# Redesigning a minibinder for a phage DNA ligase domain

The target is the adenylation domain of LIGANc+ dependent DNA ligase from unclassified Caudoviricetes, and the binder is a 69-residue minibinder.

Target sequence: MIRFPRRWNAITCINYLQRKIILNSIAYYKYDKSFVSDSYFDEMSHQLVQMQKDFTGNIEADTEYGYMMYDFDGSTGFDLPDRLFPHDKEYLTQMTEYYIRRHEKPKPVKKTTKTGRRKLF

Starting binder sequence: DEEIERLIRELEKEIKEIAKKYPDEETRWEELVILVAKAFKASGDPILQFLFSVKEAADMILEYIRENQ

Every structure and every outcome below is computed; nobody has measured binding for any of these designs.

## 1. D45E

Problem: How does the D to E substitution at position 45 of the binder alter its predicted interaction with the target?

Solution: The predicted interaction is greatly diminished, so the starting design stays as the incumbent. D45 sits in the loop just before helix 3, where it forms a salt bridge with the target's R102. Glutamate keeps the negative charge but is one carbon longer, and the model no longer places the binder with confidence. A plausible reading is that this spot is sensitive to side-chain length as well as charge.

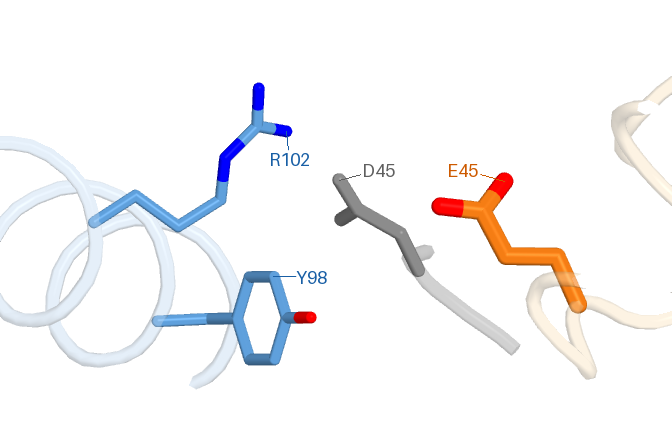
D45E on the binder, shown with target residues Y98 and R102; the old side chain is gray, the new one orange and the target's residues blue. These views use one predicted model apiece and draw its polar contacts as dashes; a bond that most other predictions lack is treated as absent in the text.

## 2. R66K

Problem: Please excuse the basic question, but what does R to K at position 66 of the binder do to predicted affinity for the target?

Solution: It leaves predicted affinity about where it was, and the incumbent stays. R66, on helix 4, lies against the target's R6, a positive charge facing a positive charge. Lysine does the same, which probably explains the small effect: one unfavorable pairing replaces another. Nearby, the binder's L62 gains packing against R7 while its E67 loses a salt bridge with R3.

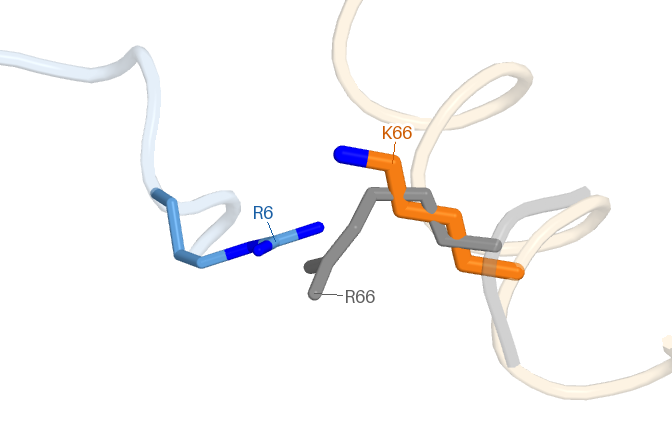
R66K on the binder, shown with target residue R6.

## 3. P46W, I47Q and E56L

Problem: Is there any predicted binding penalty from combining P to W at position 46, I to Q at 47 and E to L at 56?

Solution: Yes, a large predicted penalty, and the incumbent stays. P46 and I47 open helix 3 and pack on the target's M95 and Y98, with I47 also reaching Y99 and R102. E56, on helix 4, packs on W8 and T12, forms a salt bridge with R19 and makes a backbone hydrogen bond to W8. The mutant has no reliable modelled placement. Bulk at 46, polarity at 47 and a lost charge at 56 could each contribute, but the mutant cannot separate them.

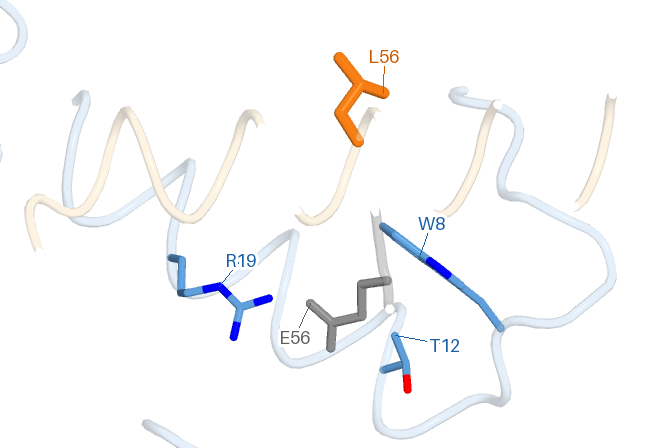
E56L on the binder, shown with target residues W8, T12 and R19.

## 4. E26K, D59E and E67N

Problem: How do E to K at position 26, D to E at 59 and E to N at 67 together alter the predicted interaction between binder and target?

Solution: The predicted interaction is greatly diminished; the incumbent stays. All three binder residues are acids facing target arginines. E26 on helix 2 and D59 on helix 4 both form salt bridges with R7, and D59 also packs on P5 and W8. E67, near the end of helix 4, pairs with R3. The model loses its confident placement. E26K would set a positive charge near R7, a likely source of repulsion, though the blame can't be assigned to one substitution.

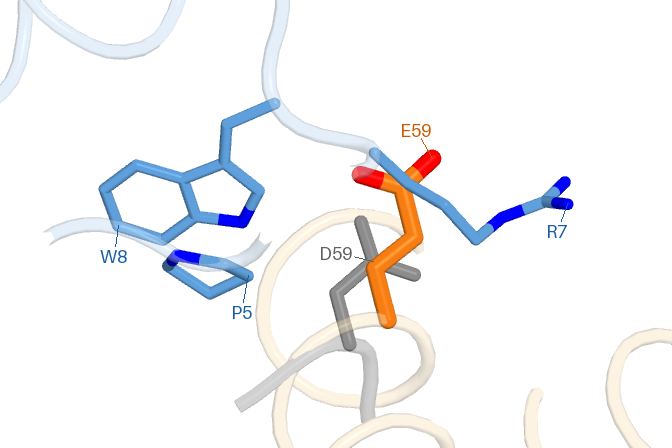
D59E on the binder, shown with target residues P5, R7 and W8.

## 5. R6P

Problem: Please excuse another basic question, but what does R to P at position 6 of the binder do to predicted affinity for the target?

Solution: It raises predicted affinity plainly, and this mutant becomes the incumbent. R6 of the binder, on helix 1, packs against the target's R102, with two positive charges close together. P6 makes no steady contact with the target at all. The likely gain is the removal of that repulsion, which would also leave R102 freer to pair with D45. The improvement comes despite the loss of a backbone hydrogen bond from the binder's F50 to R19.

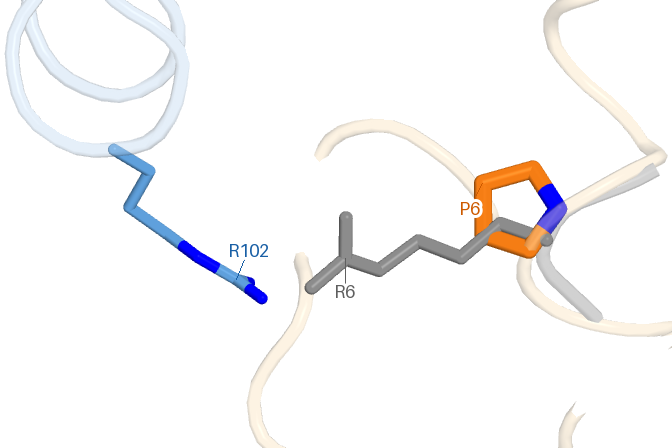
R6P on the binder, shown with target residue R102.

## 6. F52W and E67T

Problem: Is there any predicted binding penalty from F to W at position 52 together with E to T at 67?

Solution: Yes, a large one by prediction, so the R6P mutant remains the incumbent. F52 lies in the loop between helices 3 and 4 and packs on two target aromatics, W8 and Y16. E67 now has only a marginal contact with R3. With both substitutions the modelled placement becomes unreliable. Tryptophan is also aromatic but larger, so a tight fit around F52 is a reasonable suspicion, not a demonstrated cause.

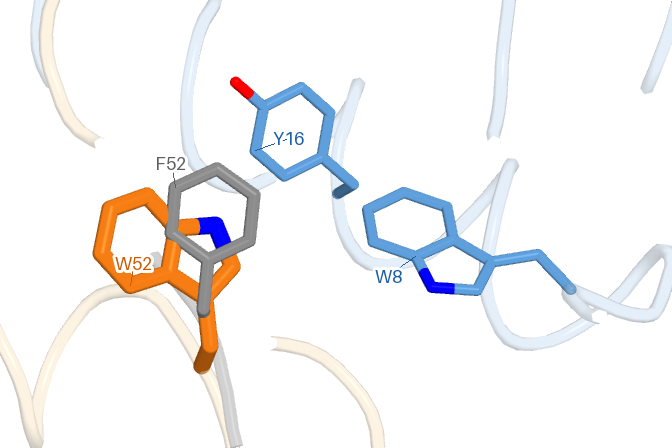
F52W on the binder, shown with target residues W8 and Y16.

## 7. D1I, G44E and F50Q

Problem: How do D to I at position 1, G to E at 44 and F to Q at 50 together alter the predicted interaction between binder and target?

Solution: The predicted interaction is greatly diminished, and the incumbent stays. D1, at the binder's start, packs on and hydrogen-bonds to the target's Y16 and forms a salt bridge with K20. G44, in the loop before helix 3, only grazes Y98. F50, on helix 3, packs on R19, L23, Y91 and L92. No confident placement survives. Putting a polar glutamine into F50's largely greasy surroundings looks costly, as does removing D1's charge, but the three effects are entangled.

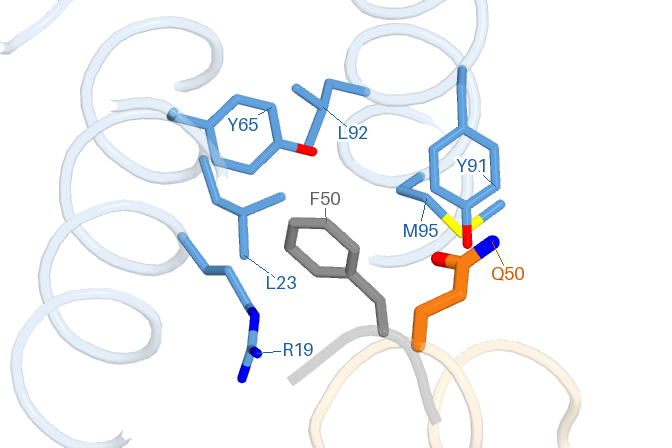
F50Q on the binder, shown with target residues R19, L23, Y65, Y91, L92 and M95.

## 8. I34K, K41R and E56P

Problem: One more basic question: what do I to K at position 34, K to R at 41 and E to P at 56 do to predicted affinity for the target?

Solution: Together they leave predicted affinity about the same, and the incumbent stays. Positions 34 and 41, both on helix 2, have no steady contact with the target before or after. At 56, proline keeps the packing on W8 and T12 and the backbone hydrogen bond to W8, but gives up the salt bridge between E56 and R19. That suggests the salt bridge adds little here, unless another of the substitutions is offsetting its loss.

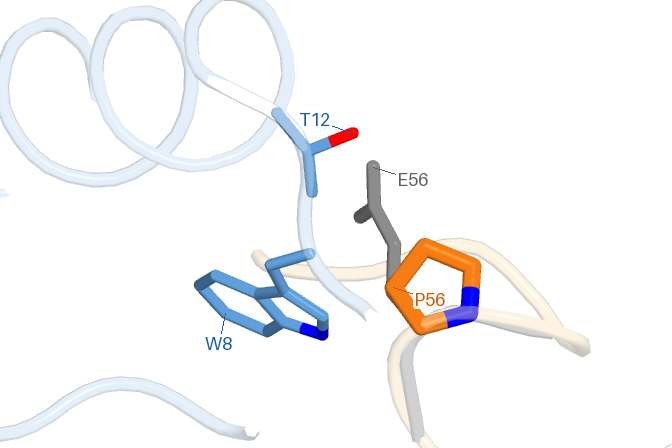
E56P on the binder, shown with target residues W8 and T12.

## 9. I47F

Problem: Is there any predicted binding penalty from I to F at position 47?

Solution: None to speak of, and no predicted bonus either; the incumbent stays. I47, on helix 3, packs on the target's M95 and Y99. F47 keeps Y99 but trades M95 for L23, while its neighbor P46 loses its own packing on M95. One greasy side chain replaces another, and the contacts gained and lost seem roughly to balance.

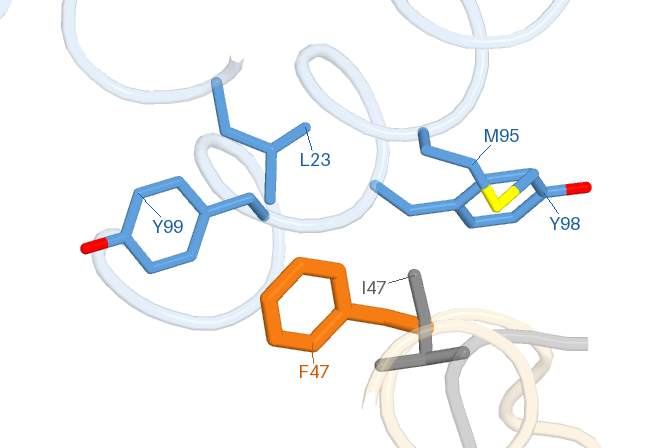
I47F on the binder, shown with target residues L23, M95, Y98 and Y99.

## 10. D1Q, I47M and L51E

Problem: How do D to Q at position 1, I to M at 47 and L to E at 51 together alter the predicted interaction between binder and target?

Solution: The predicted interaction is greatly diminished; the incumbent stays. D1 holds its salt bridge with K20 and its contacts with Y16, and I47 packs on M95 and Y99. L51, also on helix 3, makes a backbone hydrogen bond to R19. The mutant's placement is no longer trustworthy. Glutamine has no charge to offer K20, which may be part of the trouble, but nothing here isolates the substitution responsible.

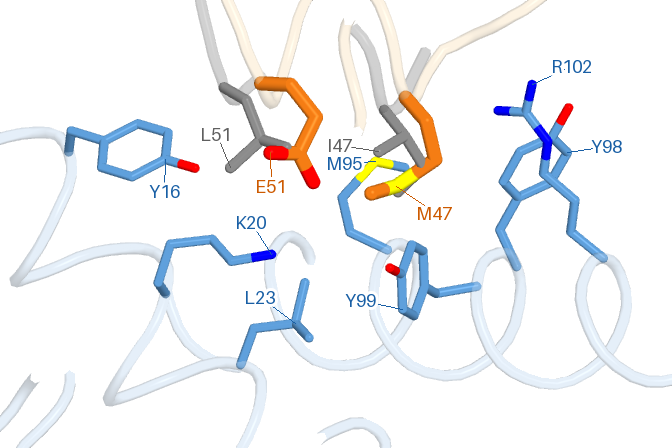
I47M and L51E on the binder, shown with target residues Y16, K20, L23, M95, Y98, Y99 and R102.

## 11. E5V, I47Y and E56D

Problem: A basic question again: what do E to V at position 5, I to Y at 47 and E to D at 56 do to predicted affinity for the target?

Solution: Together they raise predicted affinity plainly, and this mutant becomes the incumbent. Position 5, on helix 1, has no steady target contact either way. Y47 packs on L23, Y99 and R102, where I47 had M95 and Y99. D56 keeps the packing and backbone hydrogen bond to W8 but drops T12 and the salt bridge with R19. Elsewhere, D1 gains packing on I2 and E3 loses a hydrogen bond to Y99. Tyrosine's broad, partly polar ring may suit this mixed patch, though the gain belongs to the set.

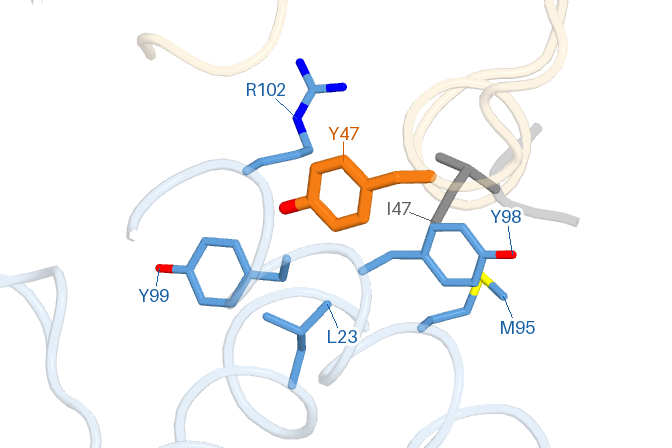
I47Y on the binder, shown with target residues L23, M95, Y98, Y99 and R102.

## 12. D45S and P46I

Problem: Is there any predicted binding penalty from D to S at position 45 together with P to I at 46?

Solution: Yes, a large predicted penalty, and the incumbent stays. D45 still forms its salt bridge with R102, and P46, the first residue of helix 3, packs on M95 and Y98. Serine carries no charge, so that salt bridge cannot form, a likely contributor to the loss of a confident placement. Isoleucine's share remains unknown.

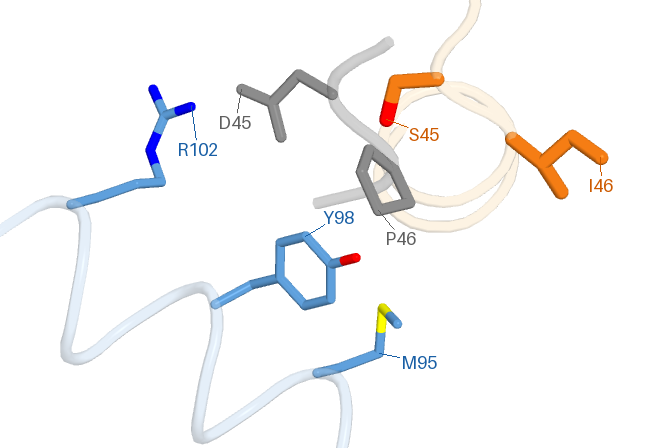
P46I and D45S on the binder, shown with target residues M95, Y98 and R102.

## 13. E2T, F52S and Y64F

Problem: How do E to T at position 2, F to S at 52 and Y to F at 64 together alter the predicted interaction between binder and target?

Solution: The predicted interaction is greatly diminished, and the incumbent stays. E2, in the opening loop, and Y64, on helix 4, have no steady contact with the target. F52 packs on W8 and Y16, and serine is too small and polar to replace that aromatic surface. This is the likeliest reason that the model loses its confident placement, though the other two substitutions came along with it.

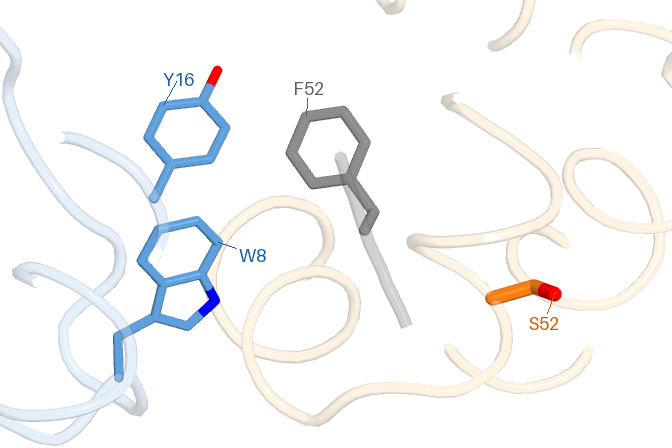
F52S on the binder, shown with target residues W8 and Y16.

## 14. D56T and R66Q

Problem: Back to basics: what do D to T at position 56 and R to Q at 66 do to predicted affinity for the target?

Solution: Together they raise predicted affinity plainly, and this mutant becomes the incumbent. T56 keeps both the packing and the backbone hydrogen bond to W8. Q66 only grazes the target's R6, where R66 had packed with its like charge close by. Relief of that repulsion is a reasonable inference. The binder's E25, on helix 2, also gains a salt bridge with R7. The two substitutions were not tested apart.

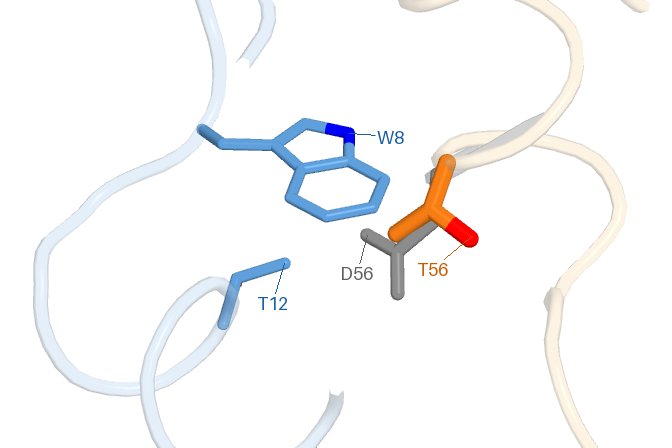
D56T on the binder, shown with target residues W8 and T12.

## 15. E25L

Problem: Is there any predicted binding penalty from E to L at position 25?

Solution: Yes, a large one by prediction; the incumbent stays. E25 forms a salt bridge with the target's R7, and leucine, being uncharged, cannot. The model also loses its confident placement. Losing the charge pairing is the obvious suspect, although a single salt bridge may not account for so large a drop.

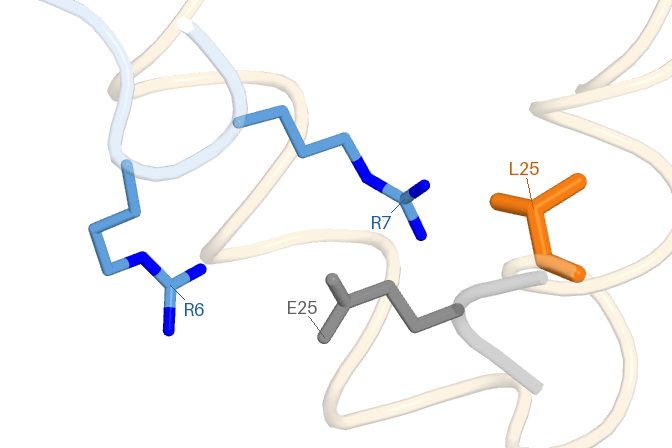
E25L on the binder, shown with target residues R6 and R7.

## 16. Y47I, Q49K and T56E

Problem: How do Y to I at position 47, Q to K at 49 and T to E at 56 together alter the predicted interaction between binder and target?

Solution: The predicted interaction is greatly diminished, and the incumbent stays. Here the contacts can still be read. I47 packs on M95, Y98 and Y99 but gives up L23 and R102. E56 regains T12 and the salt bridge with R19, and K49 touches nothing steadily, as Q49 did. E3 gains contacts with Y99, while D1 loses its packing on I2 and its contacts with Y16. This mix of gains and losses doesn't explain so large a drop.

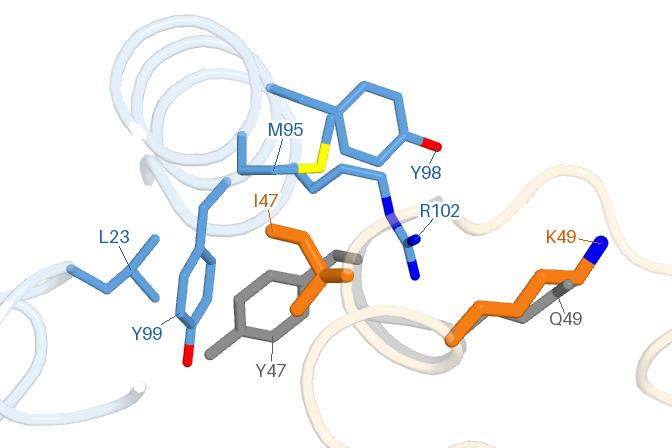
Y47I and Q49K on the binder, shown with target residues L23, M95, Y98, Y99 and R102.

## 17. E25K and L48N

Problem: A last basic question: what do E to K at position 25 and L to N at 48 do to predicted affinity for the target?

Solution: Together they reduce it greatly, by prediction, and the incumbent stays. E25 pairs with R7, whereas lysine would bring a second positive charge to the same place, so repulsion is likely. L48, on helix 3, only brushes R102. No confident placement remains, and L48N's part in that is unresolved.

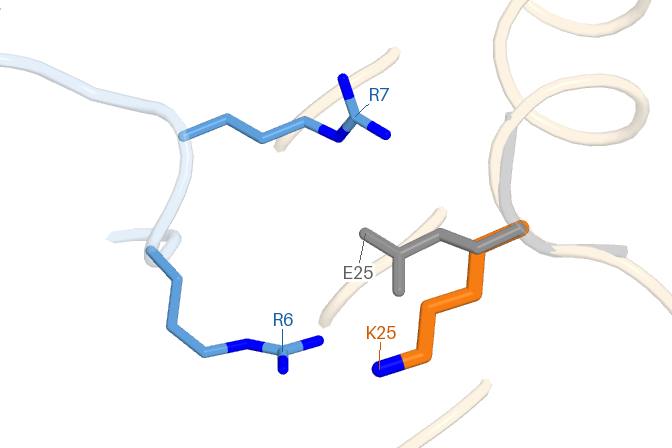
E25K on the binder, shown with target residues R6 and R7.

The best design overall is the mutant from trial 14, predicted to bind far better than the starting design. It carries E5V, R6P, I47Y, E56T and R66Q.

Final binder sequence: DEEIVPLIRELEKEIKEIAKKYPDEETRWEELVILVAKAFKASGDPYLQFLFSVKTAADMILEYIQENQ

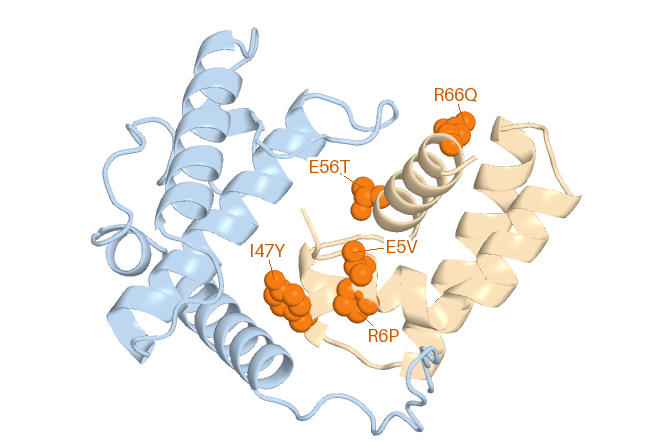
The whole final complex, with the target in pale blue, the binder in pale orange and the side chains that differ from the start as orange spheres.

## What this target wants from a binder

The predictions favor a binder that answers a strongly positive surface with well-placed acids. The clearest case is position 45, where aspartate pairs with R102 and even glutamate fares far worse on its own. Position 25 favors glutamate facing R7, since leucine alone is heavily penalized. Acids at 1, 26 and 59 also meet basic target residues, and every mutant that changed them did far worse, but always in company. E67 is less certain: its salt bridge with R3 came and went with little visible effect.

Positive charge on the binder is best kept away from R102 and R6. Replacing the binder's R6 with proline helped by itself, and R66Q was part of an improvement, while R66K changed little.

Between the charges, the target offers greasy and aromatic ground. Phenylalanine looks right at 50, against L23, Y91, L92 and M95, and at 52, against W8 and Y16; the replacements tried there all sat in mutants that did far worse. Position 47 wants a side chain that packs well: isoleucine and phenylalanine came out level, and tyrosine arrived with a gain it shares with other substitutions. Proline at 46 is best left alone on present evidence.

Position 56 is more forgiving. Proline, aspartate and threonine all appeared in mutants that held level or improved, each keeping the backbone hydrogen bond to W8, so a salt bridge with R19 seems dispensable there.